# Reshaping a nanobody against a TF-B3 domain protein

The starting design is a 113-residue nanobody that rests all three CDR loops, and some framework, against a TF-B3 domain-containing protein from rosids. Every structure and binding effect here is predicted by computer rather than measured in a lab.

Target sequence: MVMAPIVSKRLGKTDIEKRMTLPSKSLKYFPPLSGDTHVVDFPVRDESGRVWKFRIYTRKTDKKYPKPVLTKGWREFVCSKQIGIDDRVKFYMEKEEAESVKYSVRVEKAVKIFGAVFGHEPIHC

Starting nanobody: QVQLQESGGGLVQAGGSLRLSCAASGNEFLLYQLGWYRQAPGKEREFVAAITWAGVTNYADSVKGRFTISRDNAKNTVYLQMNSLKPEDTAVYYCASRFRTYWGQGTQVTVSS

Folding the sequences together gives this model.
């Protein structure tokens, strides 16, 4: 059975260089905020089995579409995977109770001819 | 705009059980997370439990293993099943939206020893 991702995003410059904006509807699936916090940390397993810890930050708002972002841990992941502009990230929610890590992440590299402008590199570390 | 209405509070003996309900309506986005908070006399309001639309939960350490939060998305209703109640659980229990922007009126839970 093929699981649908809870996030599938083609990454832009800000996502690579600073923080990844999450689709607002993804807040249905990620762990809830508790107490007086605007952040929640969650573990995520990549394709190699390595577990990363990401932080979701969501500014307080009553607007229809808040802008949650991945902050802590995200840039280390981008550097480790050499993620560049136009690559796609997918997050999944694991359904098996035996899994100790509820979320997984996969990266799909863009297929490019002469990729970015000559002399550009994936995000720096 | 979110409206929240709690029910199910009451007086119960220590060791007993109660089930609270929170009927919610309004802004779909603020309803992606609903939670329970409580406030005992003379104390600050404290987090009890929260649940997302997809059913992902989080609990305060003081209630883990005794309280269970659940939701019925068709009814936009969230429940708090409280088992093995203790006198220290005595408080007004509030339902709250994501970011604690909207609150219900509260329902009193009193646990006698």
């Amino acid at each position: 059975m093929v699981m649908a991702p809870i996030v599938s995003k083609r990454l832009g410059k800000t996502d690579i260089e600073k923080r990844m904006t999450l689709p607002s509807k993804s807040l249905k699936y990620f762990p809830p905020l508790s107490g007086d916090t605007h952040v929640v940390d969650f573990p995520v397993r990549d394709e190699s089995g390595r577990v990363w810890k990401f932080r979701i930050y969501t500014r307080k708002t009553d607007k229809k579409y808040p802008k949650p972002v991945l902050t802590k841990g995200w840039r280390e992941f981008v550097c480790s995977k050499q993620i560049g502009i136009d690559d796609r990230v997918k997050f999944y929610m694991e359904k098996e109770e035996a899994e100790s890590v509820k979320y997984s992440v996969r990266v799909e590299k863009a297929v490019k001819i002469f990729g970015a402008v000559f002399g550009h590199e994936p995000i720096h570390c | 705009q979110v409206q929240l209405q709690e029910s199910g509070g009451g007086l119960v003996q220590a060791g007993g059980s109660l089930r609270l309900s929170c009927a919610a309506s309004g802004n779909e986005f603020l309803l992606y997370q609903l939670g329970w908070y409580r406030q005992a006399p003379g104390k600050e309001r404290e987090f009890v439990a929260a649940i997302t639309w997809a059913g992902v939960t989080n609990y305060a350490d003081s209630v883990k293993g005794r309280f269970t939060i659940s939701r019925d998305n068709a009814k936009n209703t969230v429940y708090l099943q409280m088992n093995s109640l203790k006198p220290e659980d005595t408080a007004v229990y509030y339902c709250a939206s994501r970011f604690r922007t909207y609150w219900g009126q509260g329902t009193q839970v009193t646990v006698s020893s």

Numbering runs sequentially along each chain, not by an antibody scheme. In CDR1, F29 and Y32 lie against the target helix around S24 to K28, while Q33 hydrogen-bonds to the backbone of target L33. CDR2 gathers around target K28 and P32, and framework residues Y37 and F47 meet the loop at target G35. CDR3 sets R98 against target L27, F99 against target L33 and T58, and R100 in a salt bridge with target D36.

Each design is made from, and compared with, the best one so far: the parent.

## 1. T52N/T101D

Does T52N/T101D do anything to binding? Yes, it is predicted to strengthen it. In CDR2, T52 hydrogen-bonds to the backbone of target K28, and the longer asparagine also reaches the backbone of Y29 and F30. In CDR3, D101 grazes target K60, where threonine has no lasting contact. Either mutation could be responsible, and both carry forward.

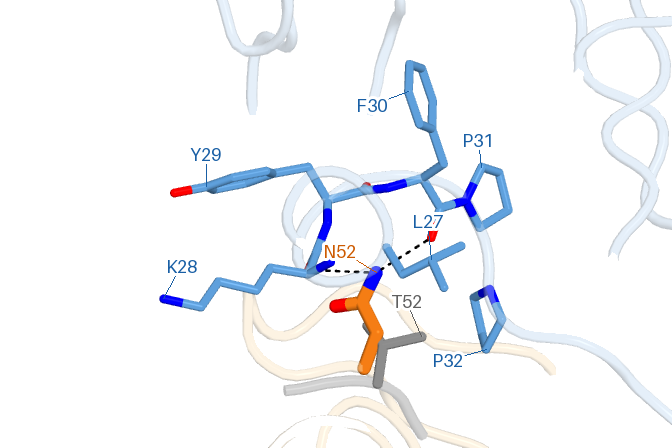
T52N, with the old side chain in gray, the new one in orange and target L27 to P32 in blue. These views use one predicted model apiece and draw its polar contacts as dashes; a bond that most other predictions lack is treated as absent in the text.

## 2. R98F

Does the R98F variant hold the target more tightly? In the model, yes. CDR3's arginine lies against target L27 and L33, and phenylalanine adds T58 and P66. This largely nonpolar patch probably suits a ring better than a charge. Although binder R100 loses its salt bridge, R98F joins the parent.

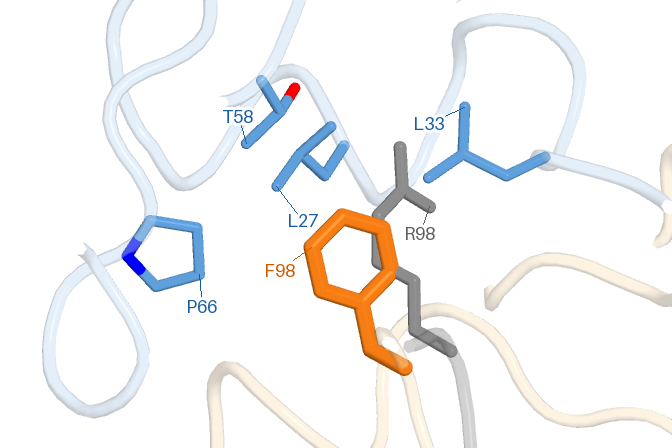
R98F among target L27, L33, T58 and P66.

## 3. I51L/R100W

Does I51L/R100W gain or lose affinity? It loses predicted affinity. Either side chain at CDR2 position 51 only brushes target P32. In CDR3, tryptophan gives up arginine's hydrogen bonds to the backbone of target G35 and T37 and settles against T61 and K64. That relocation may be the cost, though the pair cannot be separated. The parent stays.

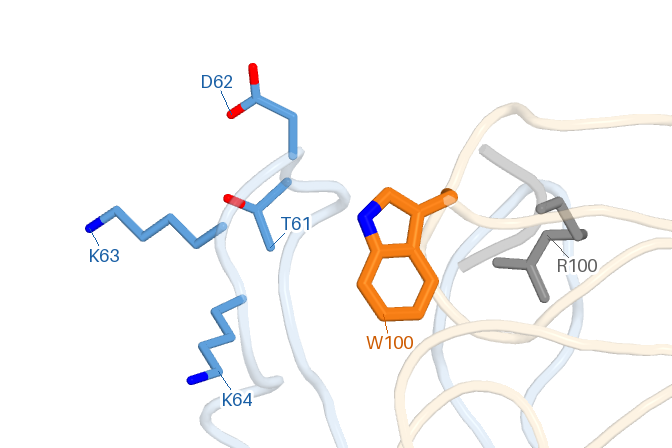
R100W near target T61 to K64, with the parent laid onto the new pose.

## 4. E28Y/I51Y

Will E28Y/I51Y let the binder engage more strongly? No, far less strongly, by prediction. In the parent, CDR1's E28 skims target K25 and CDR2's I51 skims target P32. The variant cannot be placed reliably, and those faint contacts do not explain why.

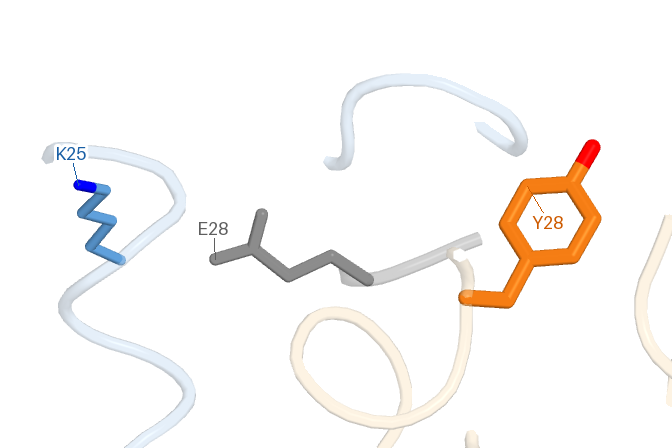
E28Y beside target K25, with the variant laid onto the parent's pose.

## 5. Y32R

Does Y32R strengthen, weaken or preserve binding? It weakens it greatly, by this computed estimate. CDR1's tyrosine rests on target K25, L27 and K28, whereas the arginine variant finds no convincing fit. Replacing a ring with a positive charge beside these lysines plausibly costs packing and adds repulsion.

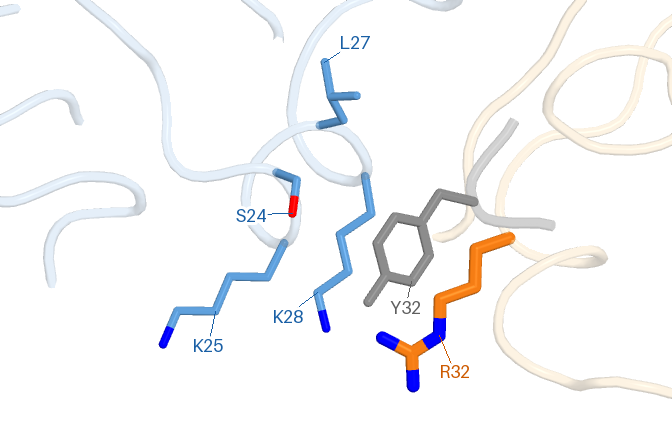
Y32R beside target S24, K25, L27 and K28.

## 6. F29H

Should F29H count as a gain-of-binding mutation? No, it is predicted to be neutral. CDR1's phenylalanine sits against target S24, Y65 and P66, while histidine only grazes S24, K64 and P66. Close packing here seems dispensable, but a tie leaves the parent in place.

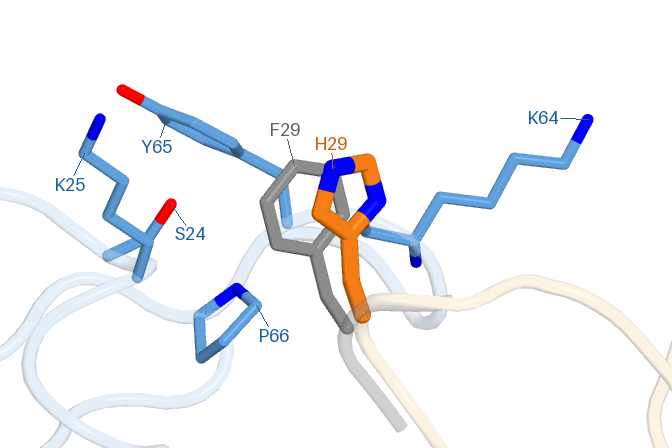
F29H near target S24, K64, Y65 and P66.

## 7. Y59W

Does Y59W change binding at all? Not really, according to the model. This CDR2 tyrosine just reaches target E99, and tryptophan makes no lasting contact, so the larger ring apparently has little to work with.

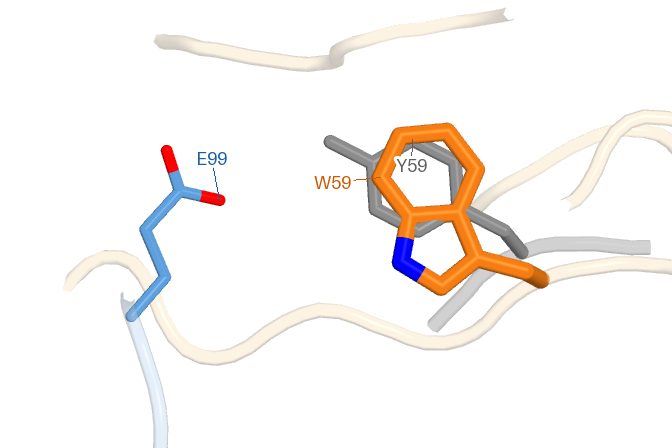
Y59W and target E99.

## 8. F99S

Does F99S tighten the binder's hold? Seemingly not; its predicted grip stays similar. CDR3's phenylalanine contacts target H38, T58, R59, K60 and P66, while serine merely brushes K60. A new hydrogen bond from binder N27 to the backbone of target K64 may compensate, or the ring may contribute less than its contacts suggest.

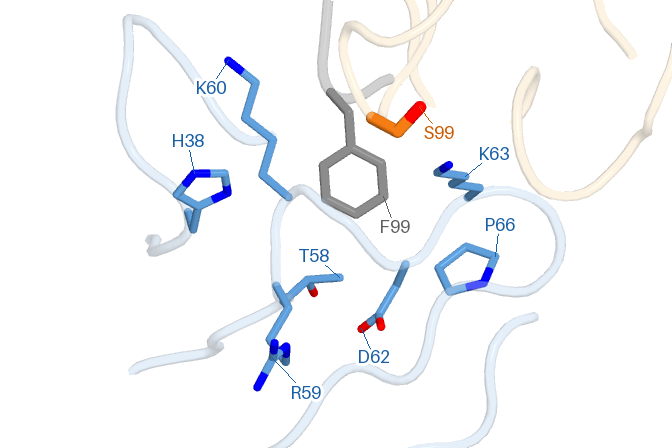
F99S among target H38, T58, R59, K60 and P66.

## 9. F99L

Does F99L gain or lose affinity against the parent? It gains predicted affinity. Leucine keeps this CDR3 position against target H38 and T58 but lets go of R59, K60 and P66. Perhaps it fits more comfortably than the ring while supplying packing that serine cannot. F99L carries forward.

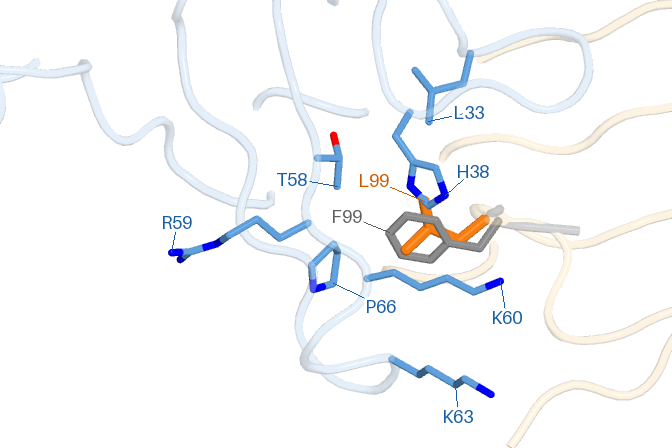
F99L among target H38, T58, R59, K60 and P66.

## 10. Y32D/R100F

Will Y32D/R100F engage the target more strongly? No, modelled binding is far weaker. In CDR1, aspartate keeps target K28 but loses K25 and L27. In CDR3, phenylalanine abandons arginine's polar bonds with target G35, D36 and T37 for packing against Y65 and P66. Framework F47 also loses its contacts. Either mutation could be to blame.

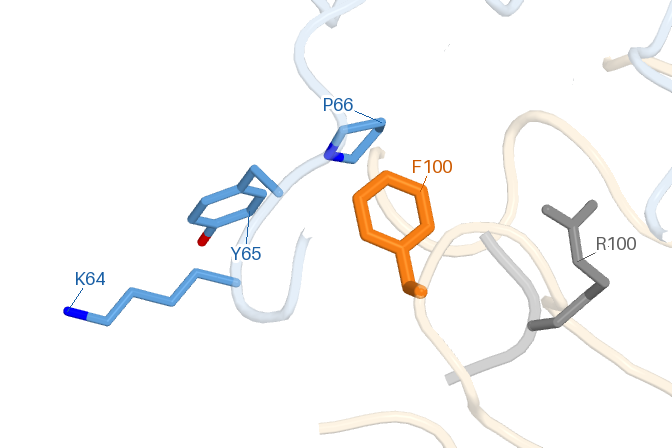
R100F near target K64, Y65 and P66, with the parent laid onto the new pose.

## 11. L30A

What is the best estimate for L30A: stronger, weaker or preserved binding? Preserved, the model says. Neither leucine nor alanine holds a steady target contact from this CDR1 position, which probably explains why trimming it matters little.

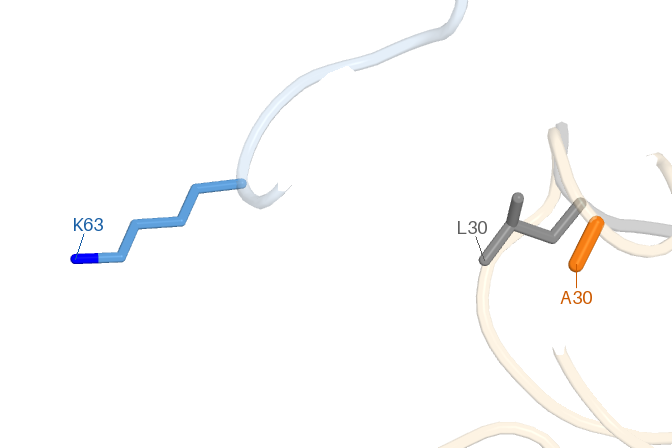
L30A and target K63.

## 12. Q33D

Is Q33D a gain-of-binding mutation? No, it brings a large predicted loss. CDR1's glutamine hydrogen-bonds to the backbone of target L27 and L33 and leans on P32. With aspartate, no dependable binding arrangement emerges. Shorter, charged and lacking a side-chain hydrogen-bond donor, it probably cannot span those backbone groups.

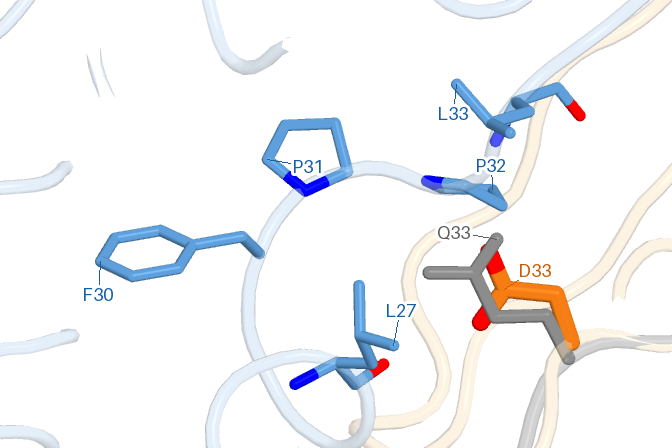
Q33D near target L27, P32 and L33, with the variant laid onto the parent's pose.

## 13. F29E

Does F29E do anything to binding? Yes, it is predicted to weaken it. Glutamate keeps this CDR1 position against target Y65 and P66 and adds a hydrogen bond to S24. Elsewhere, binder L99 gains packing, but F47 loses target S34 and G35, and binder N58 loses its bond to S34. The cost may lie in that wider shift.

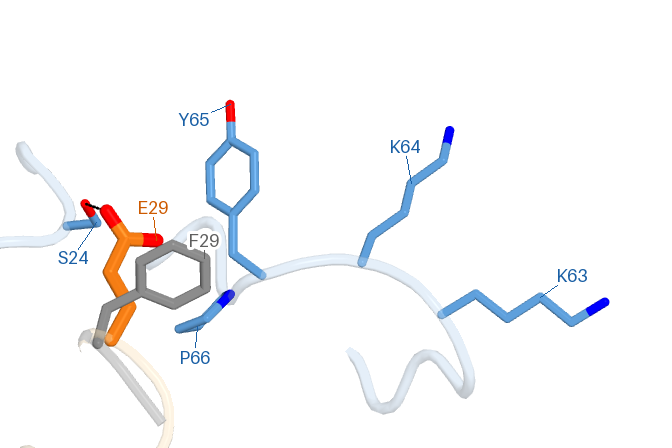
F29E near target S24, Y65 and P66.

## 14. Y32W

Does the Y32W variant hold on more tightly? Seemingly not; its modelled grip is similar. Tryptophan keeps CDR1 against target K25 and K28 and trades L27 for S24. Either aromatic ring can presumably lie along the lysines' nonpolar stems.

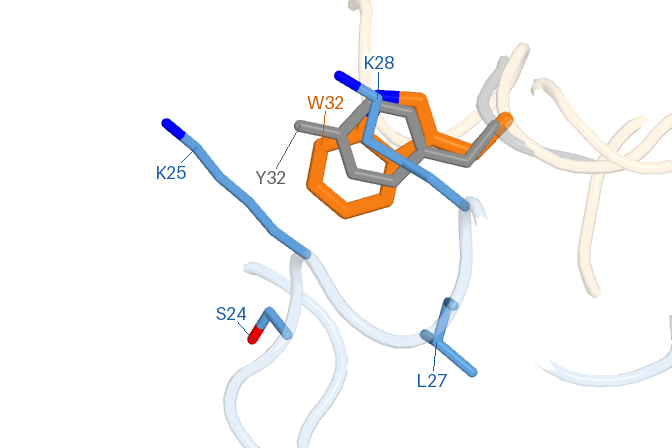
Y32W beside target S24, K25, L27 and K28.

## 15. N52D

Does N52D gain or lose affinity? Predicted affinity falls sharply. CDR2's asparagine hydrogen-bonds to the backbone of target K28, Y29 and F30, while the aspartate variant has no trustworthy placement. The two are nearly the same shape, so the likely problem is a negative charge facing backbone carbonyls that favor a donor, such as asparagine or threonine.

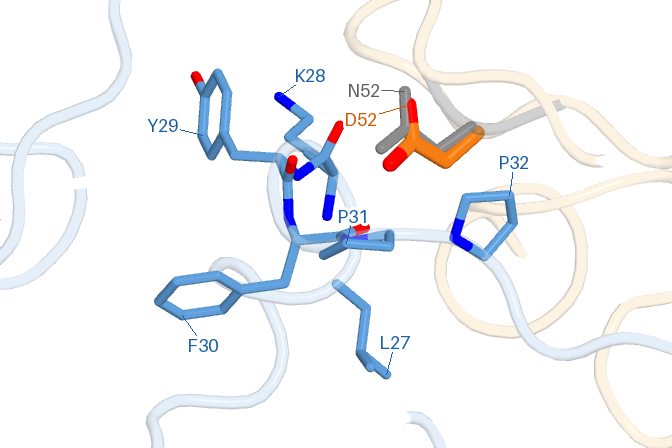
N52D near target K28, Y29 and F30, with the variant laid onto the parent's pose.

## 16. T57F

Will T57F let the binder engage more strongly? No, about as strongly in the model. CDR2's threonine grazes target P32, whereas phenylalanine rests against target E99. A charged loop residue probably offers a nonpolar ring little reward.

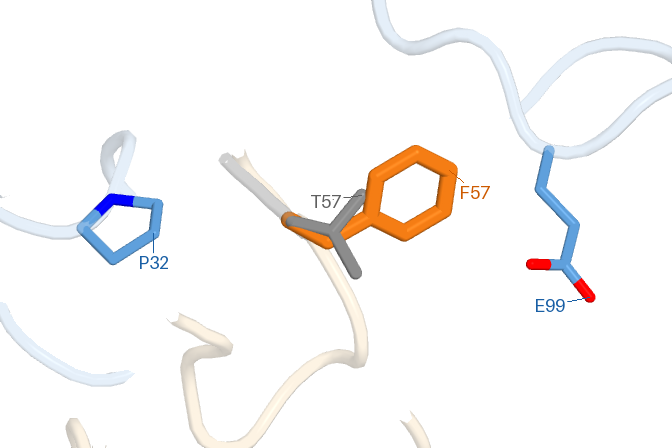
T57F with target P32 and E99.

## 17. F29E/D101T

Does F29E/D101T strengthen, weaken or preserve binding? It preserves it, by this prediction. In CDR1, E29 bonds to target S24 and keeps P66 but loses Y65. In CDR3, restoring threonine swaps a salt bridge with target K60 for a hydrogen bond to the backbone of K63. Since F29E alone does worse, D101T seems to offset it here. Neither is kept.

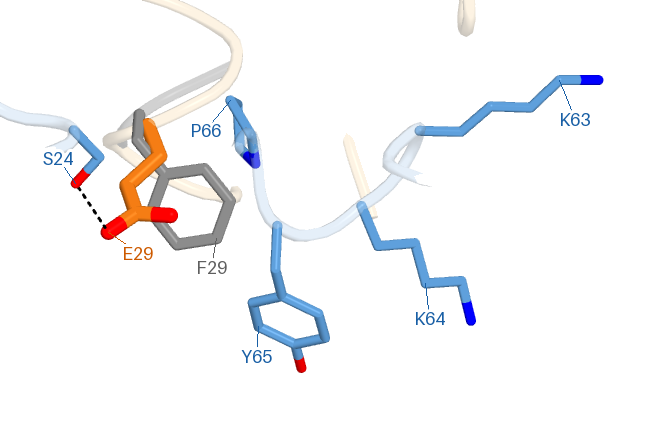
F29E with target S24 and K63 to P66.

## 18. Y32R

Should Y32R count as a gain now that the parent carries F99L? No, predicted binding again drops steeply. The parent's CDR1 tyrosine still lies on target K25, L27 and K28, and the variant again lacks a reliable fit, consistent with repulsion from the lysines.

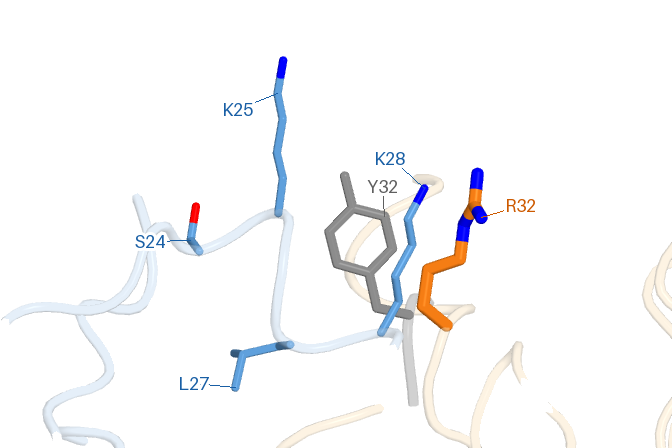
Y32R with target S24, K25, L27 and K28.

## 19. R100T

Does R100T affect binding at all? Not really; the prediction is neutral. Threonine leaves arginine's partners, target G35, D36 and T37, for T61 and D62, and its CDR3 neighbor F98 loses much of its packing. New interactions may compensate: binder E28 forms a salt bridge with target K28, and binder Y37 hydrogen-bonds to target D36. The parent stays.

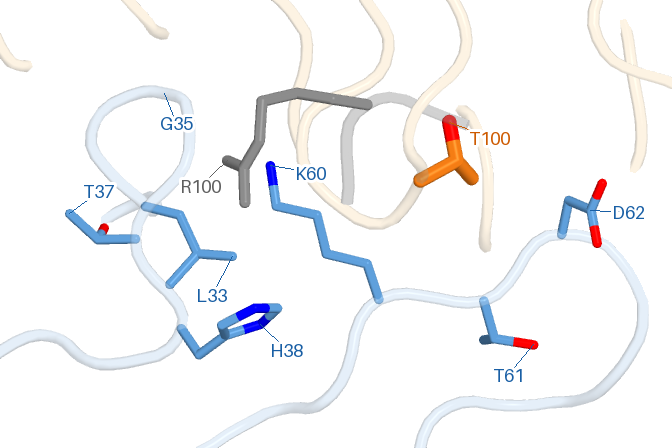
R100T among target G35, T37, T61 and D62.

## What this target wants

The best design is design 9, carrying T52N/R98F/F99L/T101D. It is predicted to bind far better than the start, with a confidently modelled interface.

Final nanobody: QVQLQESGGGLVQAGGSLRLSCAASGNEFLLYQLGWYRQAPGKEREFVAAINWAGVTNYADSVKGRFTISRDNAKNTVYLQMNSLKPEDTAVYYCASFLRDYWGQGTQVTVSS

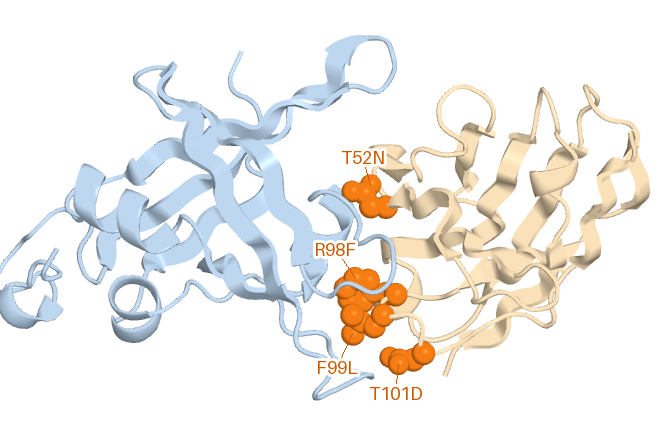
The final complex, with the target in pale blue, the binder in pale orange and the T52N/R98F/F99L/T101D side chains as orange spheres.

The predictions favor neutral amides at binder positions 33 and 52, bonding to the target backbone between L27 and L33, and an aromatic ring at position 32 against target K25 and K28. In CDR3, they favor phenylalanine at 98 on the patch around target L27 and L33, and leucine at 99 against target H38 and T58. Binder R100 and D101 pair with target D36 and K60, though neither salt bridge appears essential. Binder positions 30, 57 and 59 are indifferent to the mutations tried.

The predictions argue against aspartate at binder positions 33 or 52, arginine at 32, and glutamate at 29 on its own. Aromatics at 100, aspartate at 32 and the mutations at 28 and 51 are suspect, but appear only in losing pairs. Overall, the model seems to reward side chains that match the local chemistry more than those that simply touch more of the target.